The target is the toxin component of a RelE-family toxin-antitoxin system from Lactobacillales, possibly just one domain of it.

Target sequence: MEKPEFETYKRPNGHDEFDEWLQQLPIKDRAKLLQVITDTQDQGLLVAQRMTWVKKIASAKNVYELRSKVSSNIQRALYFHVKGPNVAVKFN

Starting nanobody: QVQLVESGGGLVQAGGSLRLSCAASGFSFRFTAMAWYRQAPGKEREWVAAIDDDDDETKYADSVKGRFTISRDNAKNTVYLQMNSLKPEDTAVYYCYVRRSRNYWGQGTQVTVSA

The two are predicted to dock like this:
Amino acid sequence: MEKPEFETYKRPNGHDEFDEWLQQLPIKDRAKLLQVITDTQDQGLLVAQRMTWVKKIASAKNVYELRSKVSSNIQRALYFHVKGPNVAVKFN
Amino acid sequence: QVQLVESGGGLVQAGGSLRLSCAASGFSFRFTAMAWYRQAPGKEREWVAAIDDDDDETKYADSVKGRFTISRDNAKNTVYLQMNSLKPEDTAVYYCYVRRSRNYWGQGTQVTVSA
């Protein structure tokens, strides 16, 4: 059974827009989002979908949303499958 | 320390109803998705239903859809499973479940549905 691995997209110059966005989140929001990402990697996508941690975007092929909430803040990270590990891309 | 305590199981005739409760403590309940699993004798534990913390989004296994309803009360730190139109094949030990870096299970509550 394969477990997903999330990676961020880096520009050729090493610039990582998702990581920069992540670092700007309030501390609690960032911690919760990272926890959800880690649990999804550990438990797998079937469990993650069943537990509502991730959602397939019905209007787009191969696009998924990982969701994280703390207090009234909701963070959403879009990702898509590549050959091998998944790639997380923030989409506001 | 995470604690999950199920209650509400029992013996019921086919077509009947039961409501299970799971009292939760030791984590931020209102920001955490919760689920019910069940395990029949000789079978592996199977997912039944889950509920999200923000939109009351719910998901169900096909075998229970339309008959079971998961809900939560954040003021009481409790998740519920309303089981209607029960069938003998619903007979199982029902477990409350949460994942927070580790898997946490309750002790289980027995549901027995007689023909």
């Amino acid at each position: 059974m394969e477990k997903p691995e999330f990676e961020t997209y880096k520009r050729p110059n090493g610039h990582d827009e998702f990581d920069e966005w992540l670092q700007q989140l309030p501390i609690k929001d960032r911690a919760k989002l990272l926890q959800v990402i880690t649990d999804t990697q550990d438990q797998g996508l079937l469990v993650a979908q069943r537990m509502t941690w991730v959602k397939k975007i019905a209007s787009a092929k191969n696009v998924y949303e990982l969701r994280s909430k703390v207090s009234s803040n909701i963070q959403r990270a879009l990702y898509f499958h590549v050959k091998g590990p998944n790639v997380a891309v923030k989409f506001n | 320390q995470v604690q999950l305590v199920e209650s509400g199981g029992g013996l019921v005739q086919a077509g009947g109803s039961l409501r299970l409760s799971c009292a939760a403590s030791g984590f931020s309940f209102r920001f955490t998705a919760m689920a019910w699993y069940r395990q029949a004798p000789g079978k592996e534990r199977e997912w039944v239903a889950a509920i999200d913390d923000d939109d009351d989004e719910t998901k169900y296994a096909d075998s229970v859809k339309g008959r079971f309803t998961i809900s939560r009360d954040n003021a009481k730190n409790t998740v519920y499973l309303q089981m209607n139109s029960l069938k003998p094949e619903d007979t199982a030990v029902y477990y409350c479940y949460v994942r927070r870096s580790r898997n946490y299970w309750g002790q289980g509550t027995q549901v027995t549905v007689s023909a």

The site spans helices (Lys32, Gln35, Asp39, Asp42, Gln43, Gln49, Arg50, Met51), strands (Lys55, Arg67, Lys69, Val70, Ile74) and loops (Thr52, Trp53, Ser71). Residues are numbered sequentially along each chain, not by an antibody scheme.

All structures and binding changes here are computed, and none is confirmed by measurement. Each variant makes one edit to the reference, the best nanobody so far, which is replaced only when a variant outperforms it.

Is changing asparagine 103 to leucine predicted to improve or worsen binding? It worsens it greatly. In CDR3, Asn103 only grazes the target's Gln43, yet the leucine variant cannot be placed reliably on the target. So light a contact does not explain the loss.

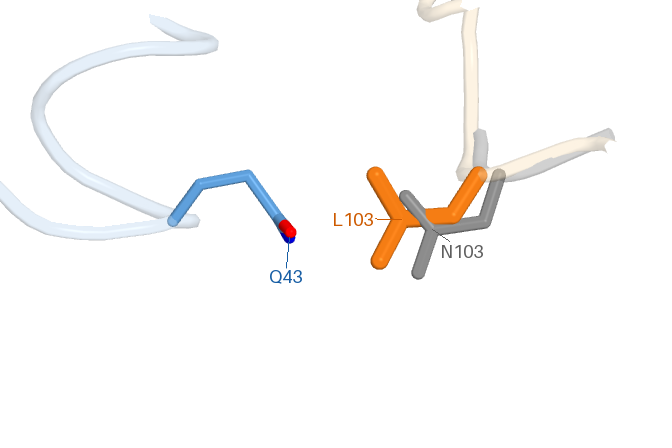
Asparagine 103 to leucine, overlaid on the reference pose near Gln43, with the old side chain gray, the new one orange and target residues blue. Each close-up shows one of several predicted models, with close polar atoms joined by dashes; the discussion ignores those that don't recur across predictions.

Is the aspartate 55 to asparagine variant predicted to bind worse than the reference? No, it is about equivalent. Neither side chain at this CDR2 position keeps steady contact with the target, so the charge appears dispensable. Asp55 stays.

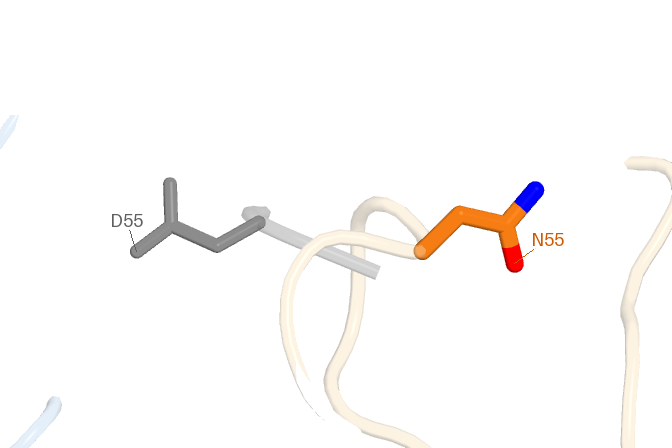
Aspartate 55 to asparagine, with no target residue near enough to draw.

Does aspartate 52 to asparagine leave predicted binding increased, decreased or unchanged? Increased. In CDR2, Asp52 forms a salt bridge with the target's Arg67, whereas asparagine rests against the target's Thr52. Losing a bridge does not itself explain a gain, but a neutral residue may ease repulsion in this aspartate-rich loop. This variant becomes the reference.

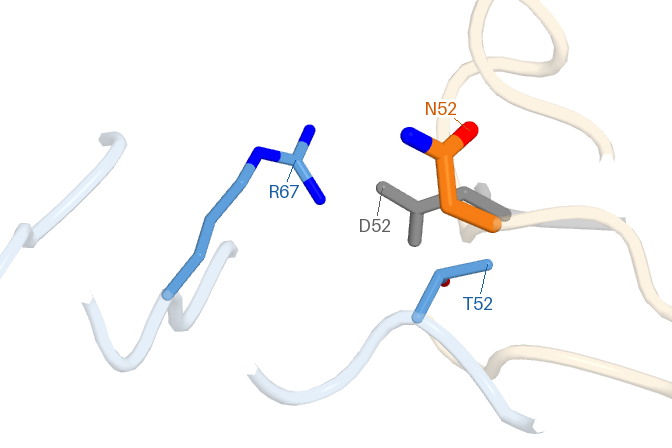
Aspartate 52 to asparagine, with the target's Thr52 and Arg67.

Does phenylalanine 31 to aspartate improve or worsen modelled binding? It improves it. In CDR1, Phe31 makes a backbone hydrogen bond to the target's Lys32 and lies against Lys69, Val70 and Ser71. Aspartate keeps the Lys32 bond, still touches Lys69 and Val70, and hydrogen-bonds to the Ser71 backbone. The nanobody's Arg30 also gains a backbone hydrogen bond to Lys69. A small acid plausibly suits these lysine-rich surroundings, and Asp31 is carried forward.

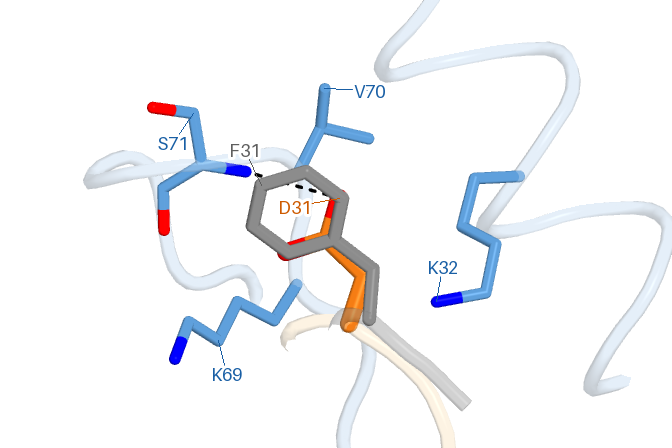
Phenylalanine 31 to aspartate, with the target's Lys32, Lys69, Val70 and Ser71.

Is the aspartate 53 to asparagine variant expected to bind worse than the reference? Yes, it is worse. In the reference, Asp53 of CDR2 pairs with the target's Arg67 and touches Lys69, while asparagine offers only a backbone hydrogen bond to Lys69. That lysine also loses its hold on the nanobody's Arg30, Asp31 and Asp54. The charge at 53 seems to anchor the surrounding network.

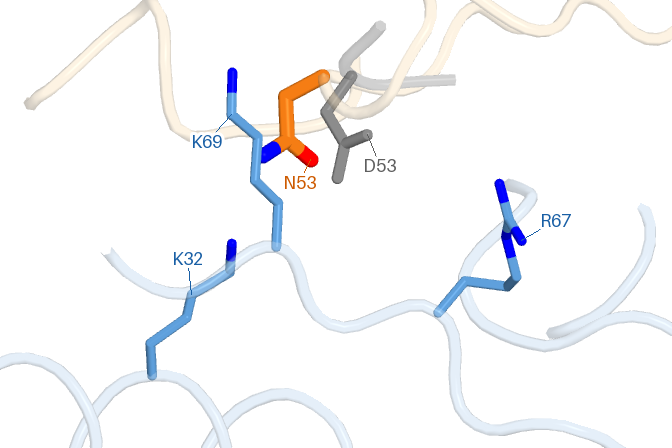
Aspartate 53 to asparagine, with the target's Lys32, Arg67 and Lys69.

Is predicted binding increased, decreased or unchanged by arginine 30 to aspartate? Increased. Both residues make a backbone hydrogen bond from CDR1 to the target's Lys69, but arginine also puts a positive charge beside that lysine. Removing the repulsion probably outweighs the lost contact between the nanobody's Glu57 and the target's Thr52. Asp30 joins the reference.

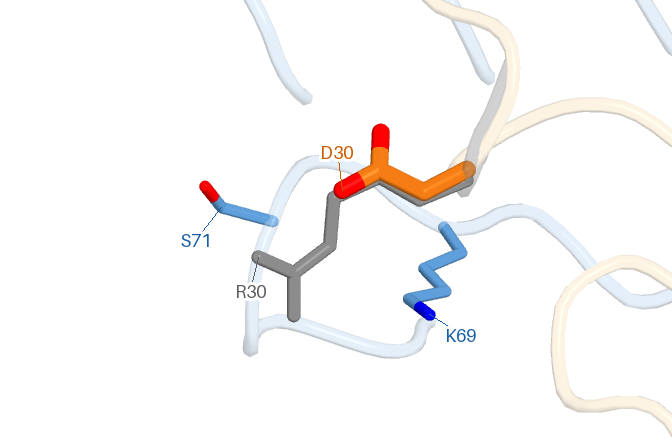
Arginine 30 to aspartate, with the target's Lys69 and Ser71.

Should arginine 99 to histidine be expected to improve or worsen binding? It should worsen it. From CDR3, Arg99 forms salt bridges with the target's Asp39 and Asp42 and lies against Gln43 and Trp53. Histidine keeps the close packing and hydrogen-bonds to Asp39, but the bridges disappear, probably because it is shorter and mostly uncharged.

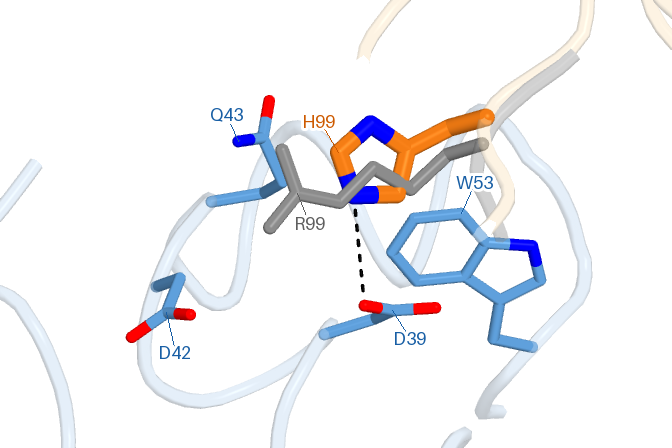
Arginine 99 to histidine, with the target's Asp39, Asp42, Gln43 and Trp53.

Is the aspartate 31 to tyrosine variant a weaker predicted binder than the reference? Yes, it is weaker. Tyrosine retains the backbone bond to the target's Lys32 and contact with Lys69, but loses Val70 and the hydrogen bond to Ser71. Like the original phenylalanine, it seems a poorer match here than a small acid.

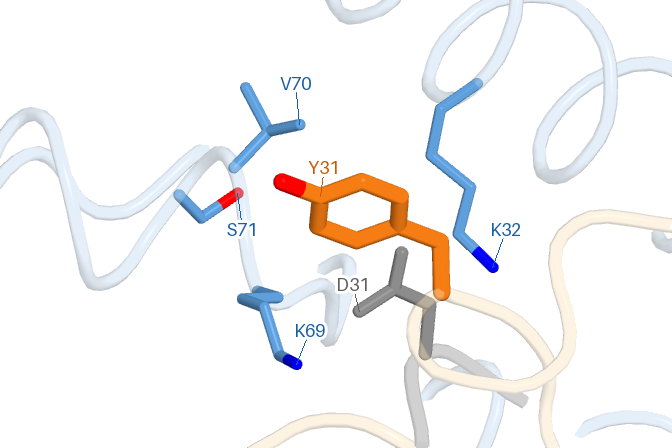
Aspartate 31 to tyrosine, with the target's Lys32, Lys69, Val70 and Ser71.

With asparagine 103 to tyrosine, is computed binding increased, decreased or unchanged? Decreased. The faint contact with the target's Gln43 goes, and tyrosine finds no lasting partner. The contacts again explain little, though both larger replacements may disturb the shape of CDR3.

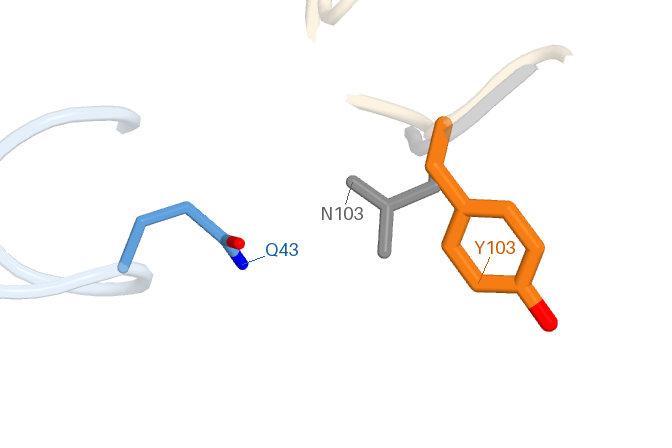
Asparagine 103 to tyrosine, with the target's Gln43.

Does isoleucine 51 to threonine improve or worsen predicted binding? Neither; it looks neutral. Both side chains at this CDR2 position merely brush the target's Thr52. The nanobody's Asn52 trades packing against that threonine for a backbone hydrogen bond, Glu57 meets it again, and Lys59 reaches the target's Arg50. These shifts bring no clear benefit, and Ile51 stays.

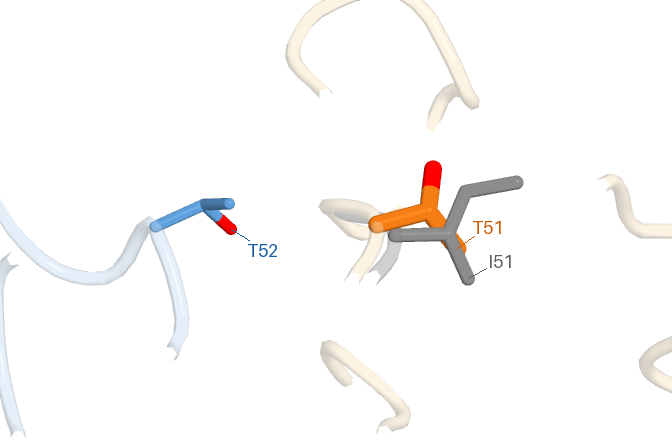
Isoleucine 51 to threonine, with the target's Thr52.

Is the alanine 50 to tryptophan variant predicted to bind worse than the reference? Yes, much worse. Ala50 of CDR2 sits against the target's Met51, as do the nanobody's Ala35 and Tyr97. With tryptophan, no dependable bound arrangement emerges, suggesting that its large ring takes space the methionine needs.

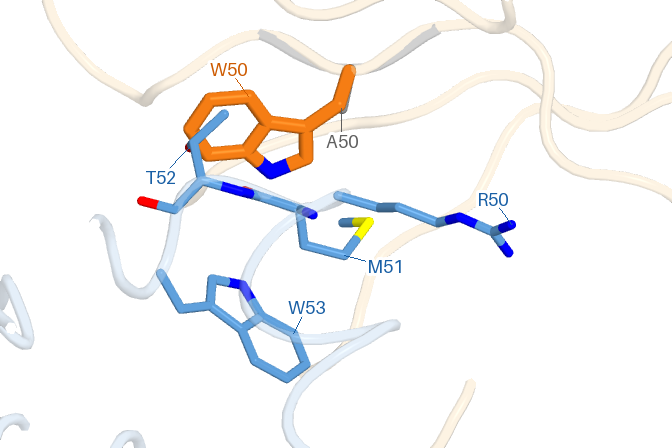
Alanine 50 to tryptophan, overlaid on the reference pose, with the target's Arg50, Met51, Thr52 and Trp53.

Does isoleucine 51 to valine leave expected binding increased, decreased or unchanged? Essentially unchanged. Valine skims the target's Thr52 just as isoleucine and threonine do, so this side chain seems to contribute little. The reference stands.

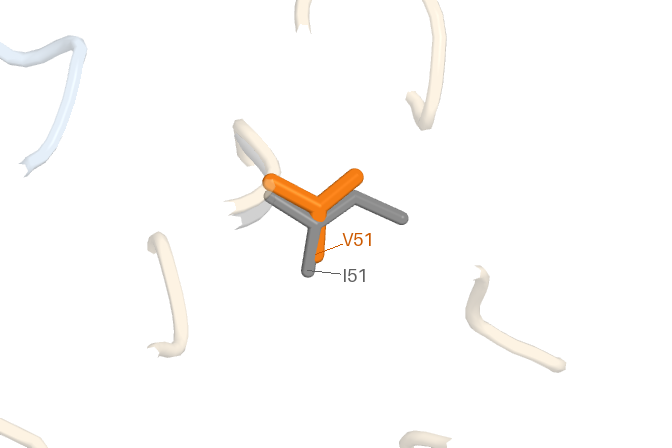
Isoleucine 51 to valine, with no target residue near enough to draw.

Is alanine 50 to valine predicted to improve or worsen binding? It worsens it. Valine still touches the target's Met51, but the nanobody's Asp53 and Asp54 lose Lys69, including the Asp54 salt bridge. New contacts form (nanobody Asp31 bridging to Lys69, Asp54 touching Arg67, and Lys59 bonding to the Gln49 backbone) but evidently do not compensate. Even modest added bulk may shift CDR2.

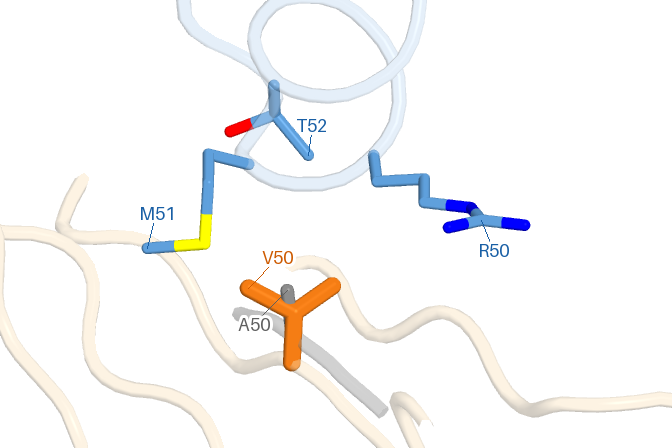
Alanine 50 to valine, with the target's Arg50, Met51 and Thr52.

Is the arginine 99 to lysine variant worse than the reference in modelled binding? Yes, it is worse. Lysine keeps the salt bridge to the target's Asp39 and contact with Trp53, but loses Asp42 and Gln43. The nanobody's Ser101 also loses its backbone hydrogen bond to Asp39. Charge alone seems insufficient, since arginine's broad guanidinium group can span both acids.

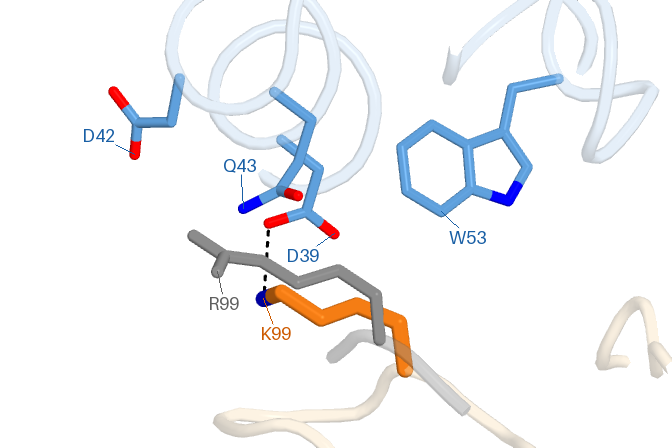
Arginine 99 to lysine, with the target's Asp39, Asp42, Gln43 and Trp53.

Is predicted binding increased, decreased or unchanged by arginine 99 to leucine? Sharply decreased. Leucine still lies against the target's Asp39, Gln43 and Trp53, but the salt bridges and the bond from the nanobody's Ser101 vanish. The nanobody's Lys59 also replaces Asn52 against the target's Thr52. Histidine and lysine each keep a polar link to Asp39, which may be why they suffer less.

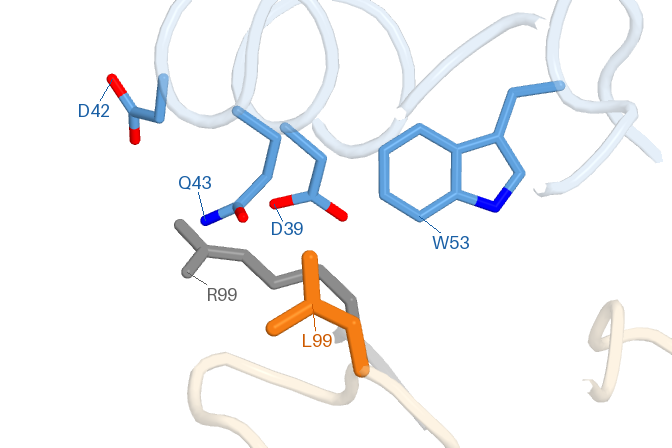
Arginine 99 to leucine, with the target's Asp39, Asp42, Gln43 and Trp53.

Does aspartate 31 to leucine improve or worsen computed binding? It worsens it. Leucine keeps the backbone bond to the target's Lys32 and leans on Lys32 and Lys69, but leaves Val70 and Ser71. The nanobody's Asp30 loses its bond to Lys69, and Asp53 and Asp54 lose their bridges to Arg67 and Lys69 respectively. New hydrogen bonds from Asn52 to the target's Thr52 apparently cannot offset this.

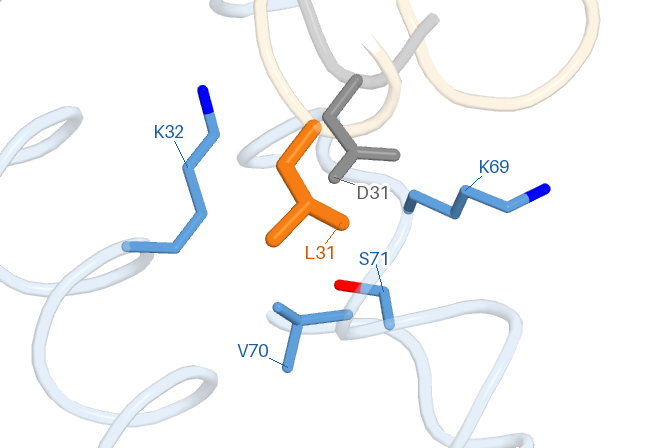
Aspartate 31 to leucine, with the target's Lys32, Lys69, Val70 and Ser71.

The best design overall combines aspartate 52 to asparagine, phenylalanine 31 to aspartate and arginine 30 to aspartate. It is predicted to bind far better than the starting nanobody, with moderate confidence in the modelled interface.

Final nanobody: QVQLVESGGGLVQAGGSLRLSCAASGFSFDDTAMAWYRQAPGKEREWVAAINDDDDETKYADSVKGRFTISRDNAKNTVYLQMNSLKPEDTAVYYCYVRRSRNYWGQGTQVTVSA

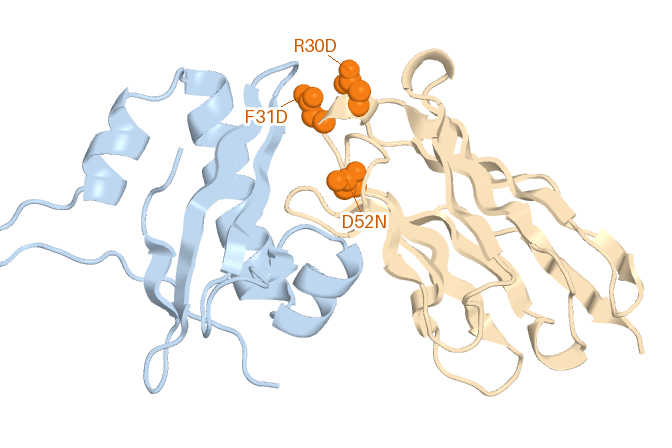
The whole final complex, with the target pale blue, the nanobody pale orange and side chains that differ from the start as orange spheres.

The predictions favor a binder that complements both of this target's charged patches. Facing the target's Lys32, Arg67 and Lys69, they favor aspartates at nanobody positions 30, 31 and 53, supported by Asp54, with neutral asparagine at 52. Facing the target's Asp39 and Asp42, they favor arginine at 99, supported by the Ser101 backbone. The target's Met51 is best met by a small alanine at 50, alongside Ala35 and Tyr97, while framework Trp47 rests on the target's Arg50.

Nanobody positions 51 and 55 tolerate the edits tried. The predictions argue against arginine at 30, large hydrophobic or aromatic residues at 31 and 103, added bulk at 50, and giving up the charge at 53 or the arginine at 99.